User: How can an antibody grip a surface where acidic and basic side chains lie beside nonpolar ones? Burying a charge is costly without a partner, and this site on the bacterial PhnA protein mixes all three across strands and loops.

Target: MVVKDSNGNQLNDGDSVSVIKDLSPKGAPTIKRGTKVKIRLTDNEEEVEGKVNGSMMVLRVEFLKKL

Starting antibody Fv: VH: QVQLQESGPGLVKPSETLSLTCTVSGGSVSSSRVYWGWIRQPPGKGLEWIGSIYSKGNPSYNPSLKSRVTISVDTSKNQFSLKMNSMTAADTAVYYCAREGDDGEDYSEALRLRYFVYWGQGTLVTVSS VL: QSALTQPPSVSGAPGQRVAISCTGSSANIGGGNYVHWYQQLPRTAPKLLIYGSNNRPSGVPDRFSGSQSGTSASLVITGLQPEDEADYFCQSYDRRERALVFGTGTKVTVL

Structure prediction before any mutation:
């Protein structure tokens, strides 16, 4: 399984990404554009997980840019 | 509104395989924004997550059960299924199917919080020793 | 097999306040994973009560509230009603196990 960021760059466990736009998740505070997240891959190639502002989030890769 | 209904045998012999099916109505099992799960509850005891499946991805399983569990989707019947091998008396429980998140709203931009909104009524499976 | 720890039971008279604790570890609640709560009335399926630590789904009375801090979470019921007599389960994600984990369950008795 290959997981790619919004620009098609491969993502791996432990990579750092930046959120490319403000995201307003249901039940959680807004995630501001530019927020940095250290990620781990999941069982879904369209998502990664990582800690955002102290809370564990599952983030869609289409909103992420590898740093 | 999404509704879930478990079906399958209520009695399984020791060492045999449990096969359960969850029929989904009011929504599509193939939705790219939702996960479908199986949870069980031994009589008088707590809830145990068995596994979940994303229709376009691989299933995820509770590590304690992973070696004997298979979860799959049948899009033609709008169903998802559980197979659990090598059943024992300890596997006697009510088995629930469930859907993670609300109708389509969990996906909108970023975040899945991994909670179960829609539950089937549950089906008791007894493993006779 | 991981589980979140809850007291086996709590009780209160109608109108009183009860609180249910849910204690985990750094791998789940302490790692920033949200806690969700379910109410299970006798002989019924669980029903989502609180999600994302402190959000109520439509139809859940505001006398139910949740919070979390550190490795623990709490469900508070104020103005306890007879229909609140049920089992309550917390749930989170355990990052070490890569698994959804439920609490051990708490029976609420209305005196």
């Amino acid at each position: 399984m290959v997981v790619k960021d919004s620009n098609g760059n491969q993502l791996n466990d432990g990579d750092s990404v930046s959120v490319i736009k403000d995201l307003s998740p249901k039940g959680a505070p807004t995630i501001k554009r530019g927020t940095k997240v250290k990620i781990r891959l999941t069982d879904n190639e369209e998502e990664v997980e990582g800690k955002v502002n102290g809370s564990m989030m599952v983030l869609r890769v289409e909103f992420l840019k590898k740093l | 509104q999404v509704q879930l209904q478990e079906s399958g045998p209520g009695l399984v012999k020791p060492s045999e395989t449990l096969s359960l099916t969850c029929t989904v109505s009011g929504g599509s099992v193939s939705s790219s924004r939702v996960y479908w799960g199986w949870i069980r509850q031994p009589p008088g005891k707590g809830l145990e997550w068995i596994g979940s499946i994303y229709s376009k991805g691989n299933p995820s399983y509770n590590p304690s059960l992973k070696s004997r569990v298979t979860i799959s989707v049948d899009t033609s019947k709008n169903q998802f299924s559980l197979k659990m091998n090598s059943m024992t008396a300890a596997d006697t429980a009510v088995y629930y199917c469930a859907r993670e998140g609300d109708d389509g709203e969990d996906y909108s931009e970023a975040l899945r919080l991994r909670y179960f909104v829609y539950w089937g009524q549950g089906t008791l499976v007894t493993v006779s020793s | 097999q991981s589980a979140l720890t809850q007291p086996p039971s709590v009780s209160g008279a109608p109108g009183q306040r009860v609180a249910i604790s849910c204690t985990g570890s750094s791998a789940n609640i302490g790692g920033g994973n949200y806690v969700h709560w379910y109410q299970q009335l006798p002989r019924t399926a669980p029903k989502l009560l609180i999600y994302g630590s402190n959000n109520r789904p439509s139809g859940v009375p505001d006398r139910f509230s949740g919070s979390q801090s550190g490795t623990s979470a709490s469900l508070v019921i104020t103005g306890l009603q007879p229909e609140d007599e049920a089992d309550y389960f917390c749930q989170s994600y355990d990052r070490r196990e890569r698994a959804l984990v439920f609490g051990t369950g708490t029976k609420v008795t209305v005196l």

Advisor: It has to match both shape and charge. The structures and binding effects here may be plausible, but all are computed, not measured. Binder residues carry HC (heavy chain) or LC (light chain), and unprefixed residues are the target's. Numbering is sequential along each chain. Each round is compared with the reference, the best design so far.

User: HC Tyr35 in CDR-H1 hydrogen-bonds to Asn44 and Glu47, and HC Ser60 in CDR-H2 grazes Asp43. How would you categorise HC Tyr35→Met/HC Ser60→Thr?

Advisor: Affinity-reducing, by prediction. No reliable pose emerges. Methionine cannot replace the tyrosine's hydroxyl, a possible cause, though the changes are not separated.

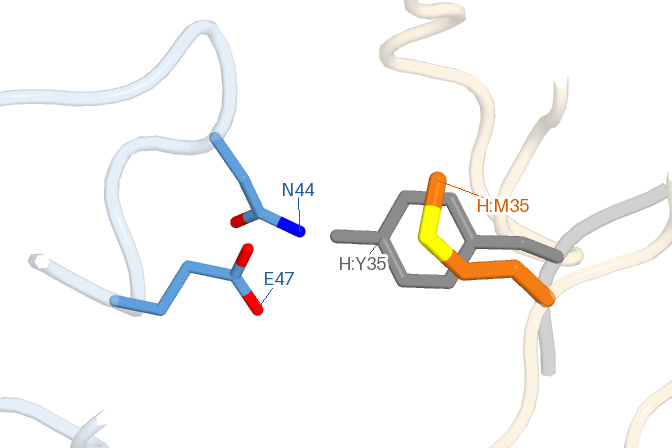
HC Tyr35→Met beside Asn44 and Glu47, with the old side chain gray, the new one orange and target residues blue. Throughout, dashed lines are the polar contacts of just the one model drawn; the description keeps to bonds found in a majority of the models.

User: HC Leu111 in CDR-H3 rests on Pro25 and Met57. LC Arg98 in CDR-L3 lies against the like-charged Arg40 and hydrogen-bonds to the Leu41 backbone. Could HC Leu111→Phe/LC Arg98→Gly weaken the interaction?

Advisor: Yes, weakening is predicted. The phenylalanine only brushes Val58 and the glycine makes no lasting contact, so either loss could be responsible.

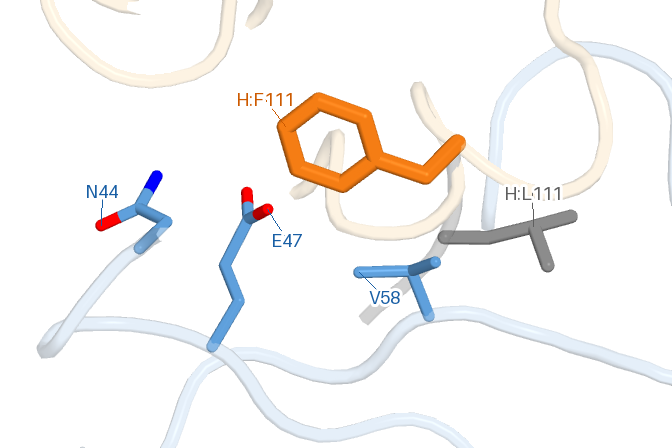
HC Leu111→Phe with Asn44, Glu47 and Val58, the old binder overlaid on the new pose.

User: LC Arg95 in CDR-L3 salt-bridges Glu49, touches Met56 and Arg40, and hydrogen-bonds to Arg40 through its backbone. Does LC Arg95→Phe favour or disfavour complex formation?

Advisor: Neither, as modelled. The backbone bond and Met56 packing survive. Losing the salt bridge may be offset by removing repulsion with Arg40.

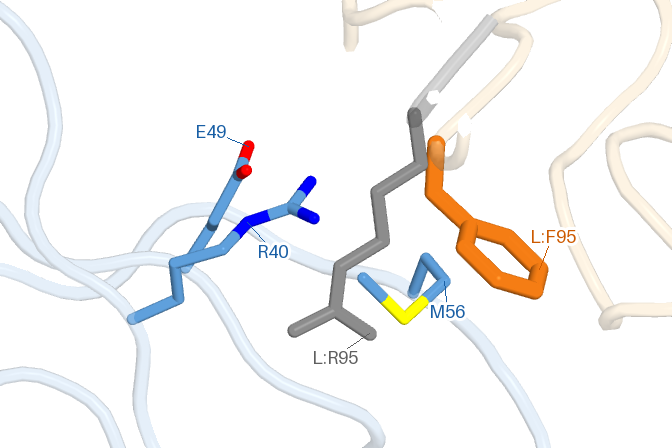
LC Arg95→Phe with Arg40, Glu49 and Met56.

User: With those same starting contacts, would HC Leu111→Phe/LC Arg95→Phe bind less well than the reference?

Advisor: No, it is expected to bind about as well, so the starting design stays. HC Phe111 nestles among Val19, Leu23, Pro25, Ile31, Val52, Met57 and Leu59, while LC Phe95 keeps only its backbone bond. This nonpolar patch apparently accepts a ring, without a net gain here.

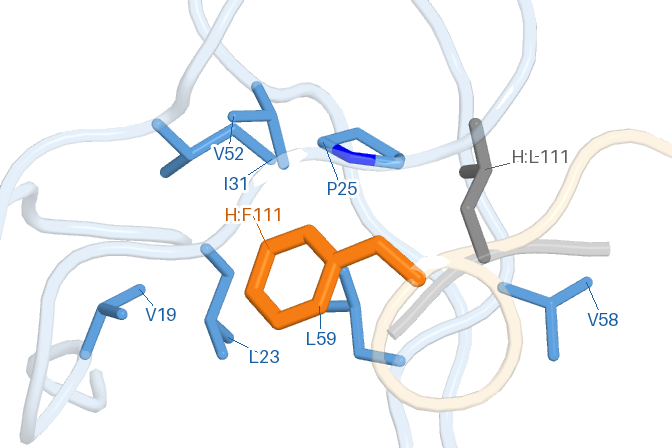
HC Leu111→Phe amid Val19, Leu23, Pro25, Ile31, Val52 and Leu59.

User: LC Tyr34 in CDR-L1 sits against Ser55 and Met57. Does LC Tyr34→Phe help or hurt?

Advisor: It helps predicted binding and becomes the reference. The ring keeps both contacts, and HC Glu109 now touches Phe63. The hydroxyl had no evident target partner, so removing it may make the ring cheaper to bury.

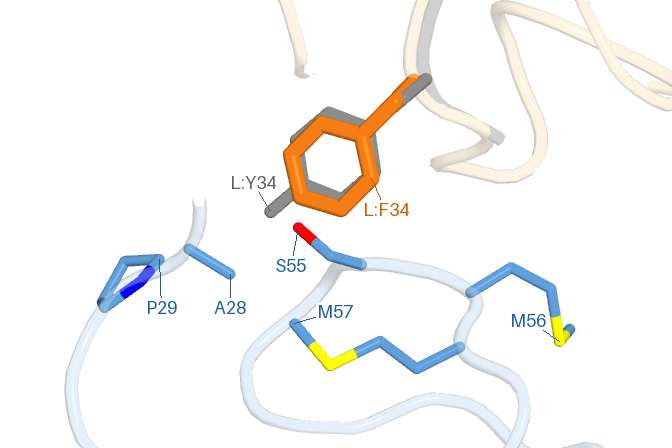
LC Tyr34→Phe near Ser55, Met56 and Met57.

User: LC Tyr93 in CDR-L3 leans on Glu49 and hydrogen-bonds to it, while HC Ser60 skims Asp43. Which category fits HC Ser60→Asp/LC Tyr93→Ile?

Advisor: Strongly affinity-reducing in the predictions, with no dependable pose. Isoleucine cannot supply that hydrogen bond, and aspartate could repel Asp43. Either may contribute.

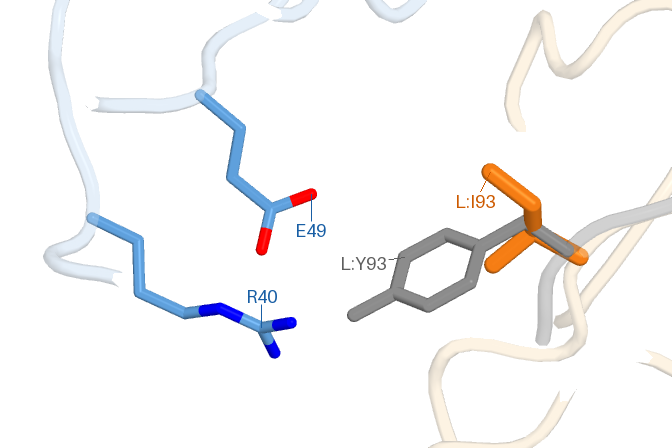
LC Tyr93→Ile with Arg40 and Glu49.

User: In CDR-L1, LC Gly31 lightly touches Lys51 and Met56, and LC Asn33 rests on Met56. Could LC Gly31→Lys/LC Asn33→Asp weaken binding?

Advisor: Yes, computed binding is weaker. Local contacts persist, but LC Tyr93 loses its hydrogen bond to Glu49, suggesting an indirect cost.

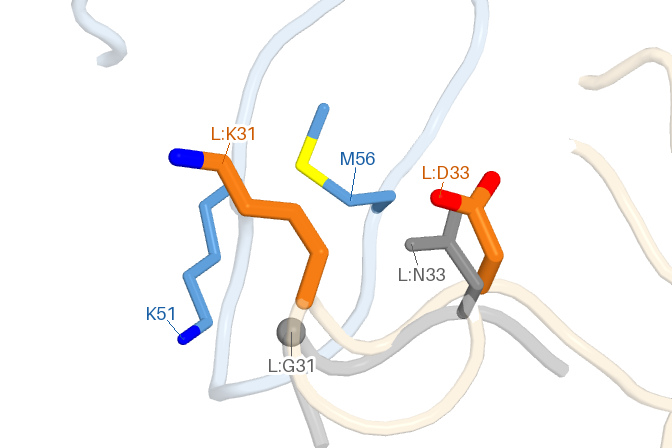
LC Gly31→Lys/LC Asn33→Asp with Lys51 and Met56.

User: HC Tyr107 in CDR-H3 has no stable target contact, and LC Asn33 still meets Met56. Is complex formation favoured or disfavoured by HC Tyr107→Glu/LC Asn33→Ser?

Advisor: Strongly favoured, as predicted, and both changes join the reference. HC Glu107 lies against Lys21 and forms a salt bridge, while LC Ser33 only grazes Met56. The new charge pair is a plausible reason, but the serine may share the credit.

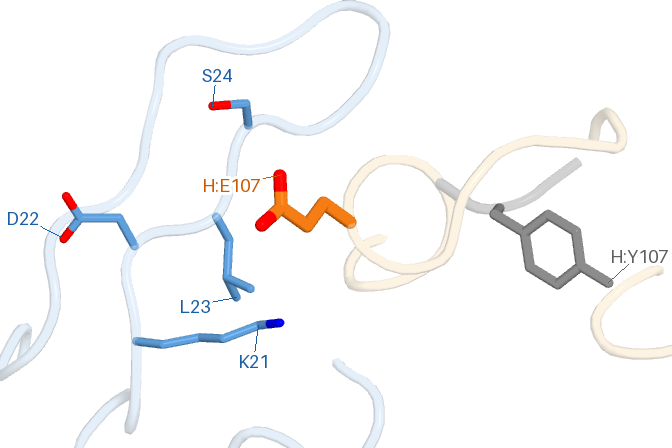
HC Tyr107→Glu with Lys21, Asp22, Leu23 and Ser24, the old binder overlaid on the new pose.

User: HC Arg33 in CDR-H1 salt-bridges Glu62 but presses against Arg60. HC Asn58 in CDR-H2 just reaches Asp43, as HC Glu109 in CDR-H3 does Arg60. Would HC Arg33→Tyr/HC Asn58→Ile/HC Glu109→Ser bind less well?

Advisor: No, it is predicted to bind better, and all three carry forward. HC Tyr33 lies on Arg60 and hydrogen-bonds to it and Glu62. HC Ile58 covers Asp43 and Asn44, and HC Ser109 hydrogen-bonds to Arg60. Neutral polar groups may suit these mixed charges by bonding without repulsion, though no change is isolated.

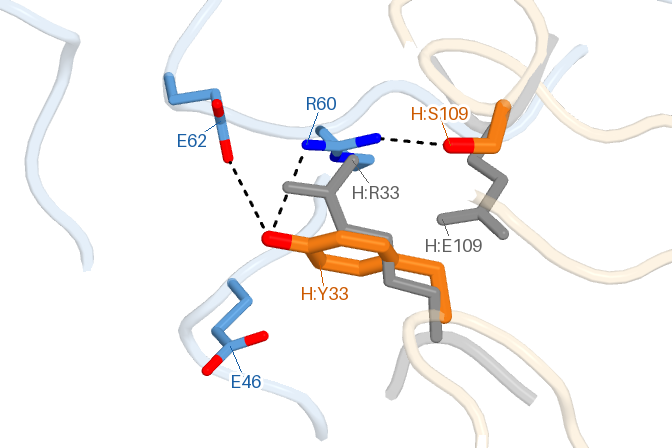
HC Arg33→Tyr/HC Glu109→Ser with Glu46, Arg60 and Glu62.

User: HC Ile58 has that new packing. In CDR-H3, HC Asp102 salt-bridges Lys26, and HC Ser108 skirts Ser24, Pro25 and Lys26. Does HC Ile58→Asn/HC Asp102→Asn/HC Ser108→Arg help or hurt?

Advisor: It hurts modelled binding greatly. HC Asn102 touches Lys26 without the salt bridge, HC Asn58 trades Asn44 packing for a backbone bond with Asp43, and HC Arg108 hardly engages. HC Lys56 also loses its bridge to Glu46. The missing charge pairs probably matter.

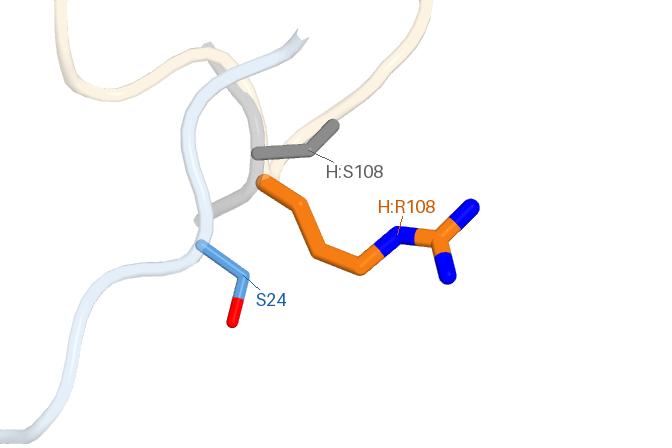
HC Ser108→Arg beside Ser24.

User: HC Ser32 in CDR-H1 has no steady partner, HC Ser108 remains peripheral, and HC Leu111 contacts Leu23, Pro25, Ile31, Met57 and Leu59. How would you categorise HC Ser32→Arg/HC Ser108→Arg/HC Leu111→Val?

Advisor: Affinity-neutral, by prediction, so the reference stands. Both arginines make only glancing contacts. Valine keeps Pro25, Met57 and Leu59, while HC Leu113 gains Ala28 and Met57, perhaps compensating for the smaller side chain.

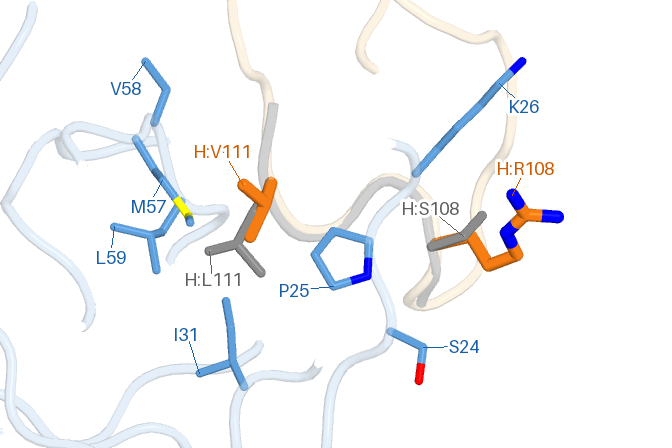
HC Leu111→Val/HC Ser108→Arg with Ser24, Pro25, Lys26, Ile31, Met57 and Leu59.

User: HC Asp106 in CDR-H3 scarcely reaches Arg60. Could HC Asp106→Gly weaken the interaction?

Advisor: Unlikely; predicted binding stays similar, and the change is not kept. The glycine backbone hydrogen-bonds to Arg60, and HC Leu113 gains Met57. The acid seems dispensable.

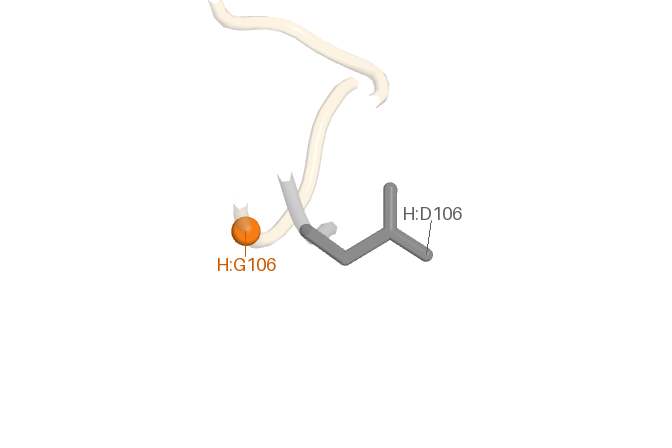
HC Asp106→Gly, with no target residue near enough to draw.

User: LC Gly52 in CDR-L2 brushes Gly27. Does LC Gly52→Leu favour or disfavour the complex?

Advisor: Neither, as computed, so glycine stays. Leucine settles on Gly27, but HC Ile58, HC Glu107 and HC Leu111 each lose some packing, which may cancel the gain.

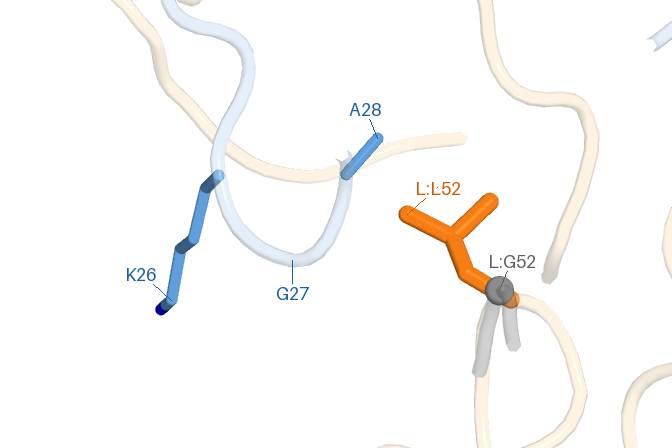
LC Gly52→Leu with Lys26, Gly27 and Ala28.

User: HC Ser108 skims the loop around Pro25, and LC Gly31 grazes Lys51 and Met56. Would HC Ser108→Arg/LC Gly31→Val bind less well than the reference?

Advisor: Yes, far less well by prediction, with no trustworthy pose to explain why. That arginine is tolerated in one earlier combination, so suspicion leans toward the valine. CDR-L1 may need glycine's small size or backbone freedom here.

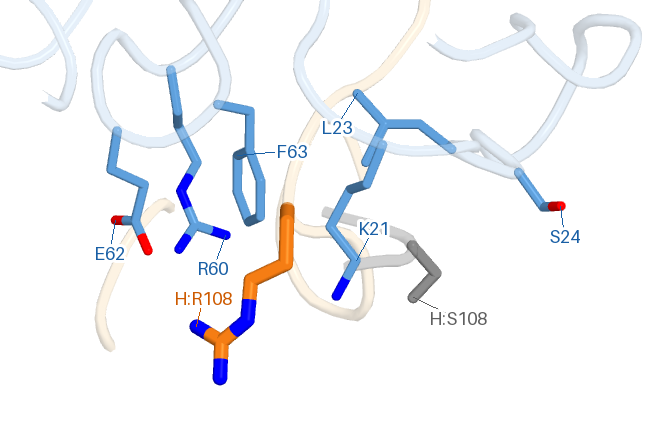
HC Ser108→Arg with Lys21, Leu23, Ser24 and Arg60, the variant overlaid on the earlier design's pose.

User: HC Tyr35 hydrogen-bonds to Asn44 and Glu47, and LC Ser33 brushes Met56. LC Tyr93 bonds to Glu49 and touches Met56. Does HC Tyr35→Gln/LC Ser33→Gly/LC Tyr93→Phe help or hurt?

Advisor: It is expected to hurt badly, and the pose is uncertain. Removing hydroxyls that pair with target acids is a likely cause, consistent with earlier replacements of these tyrosines, though neither is changed alone.

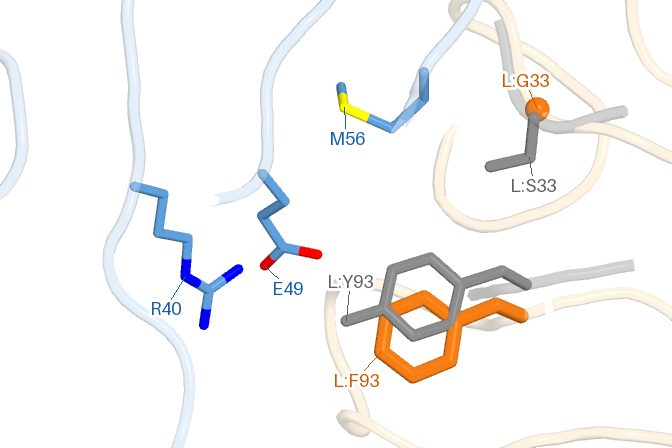
LC Tyr93→Phe/LC Ser33→Gly with Arg40, Glu49 and Met56.

User: HC Arg112 in CDR-H3 salt-bridges Glu47 and pairs backbone to backbone with Val58. LC Gly32 in CDR-L1 pairs likewise with Met56. Which category fits HC Arg112→Asn/LC Gly32→Pro?

Advisor: Strongly affinity-reducing, as modelled, with no convincing pose. Asparagine lacks the charge, while proline lacks an amide hydrogen and constrains the loop. Either could undo the hold on these target strands.

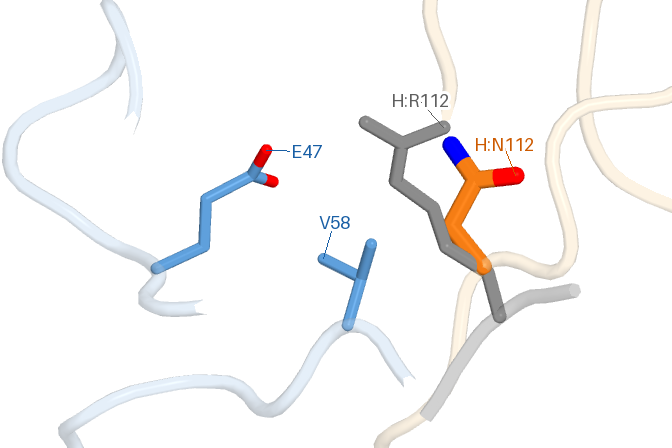
HC Arg112→Asn with Glu47 and Val58.

User: LC Ser33 lightly meets Met56, as LC Ser53 in CDR-L2 does Gly27. Could LC Ser33→Leu/LC Ser53→Leu weaken binding?

Advisor: Yes, a large weakening is predicted. LC Leu33 rests against Met56 and LC Leu53 against Pro29, so the contacts do not explain the loss.

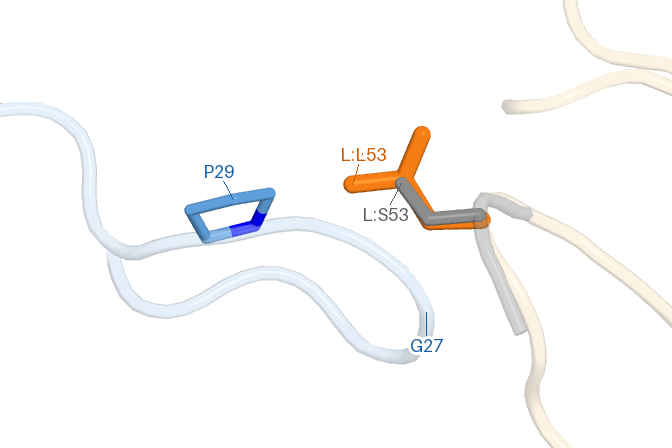
LC Ser53→Leu with Gly27 and Pro29.

User: Which design comes out best overall?

Advisor: The reference from round nine, with a confident modelled interface and far better predicted binding than the start. It carries HC Arg33→Tyr/HC Asn58→Ile/HC Tyr107→Glu/HC Glu109→Ser/LC Asn33→Ser/LC Tyr34→Phe.

Its sequence: VH: QVQLQESGPGLVKPSETLSLTCTVSGGSVSSSYVYWGWIRQPPGKGLEWIGSIYSKGIPSYNPSLKSRVTISVDTSKNQFSLKMNSMTAADTAVYYCAREGDDGEDESSALRLRYFVYWGQGTLVTVSS VL: QSALTQPPSVSGAPGQRVAISCTGSSANIGGGSFVHWYQQLPRTAPKLLIYGSNNRPSGVPDRFSGSQSGTSASLVITGLQPEDEADYFCQSYDRRERALVFGTGTKVTVL

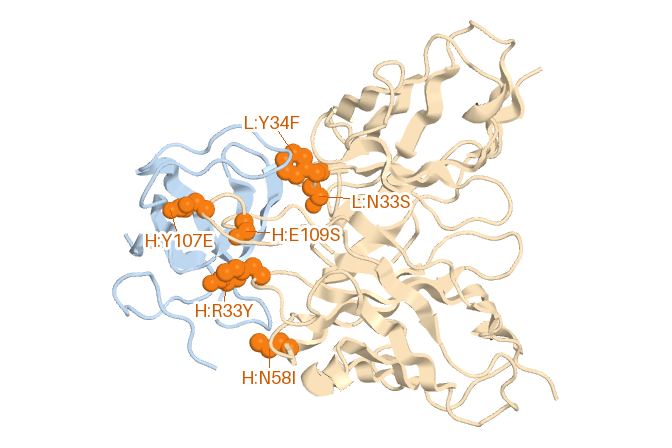
The final complex, with the target pale blue, the binder pale orange and side chains differing from the start as orange spheres.

User: What does this target want from a binder?

Advisor: The predictions favour nonpolar packing supported by matched polar partners. HC Leu111 covers the patch around Pro25, Met57 and Leu59, where phenylalanine or valine can serve in some combinations. LC Phe34 offers Met57 a plain ring, the only gain traced to a single change.

For charge pairs, they favour HC Glu107 facing Lys21, HC Asp102 facing Lys26, HC Arg112 facing Glu47 and HC Lys56 facing Glu46. Hydroxyls suit other charged spots: HC Tyr35 at Glu47, LC Tyr93 at Glu49, and HC Tyr33 and HC Ser109 at Arg60. Backbone bonds from LC Gly32 and HC Arg112 hold the strand bearing Met56 and Val58.

They argue against removing those tyrosine hydroxyls or salt bridges, replacing LC Gly31 or LC Gly32, or enlarging LC Ser33 and LC Ser53 together, although these warnings all rest on combined changes. Extra packing alone does not reliably improve predicted binding.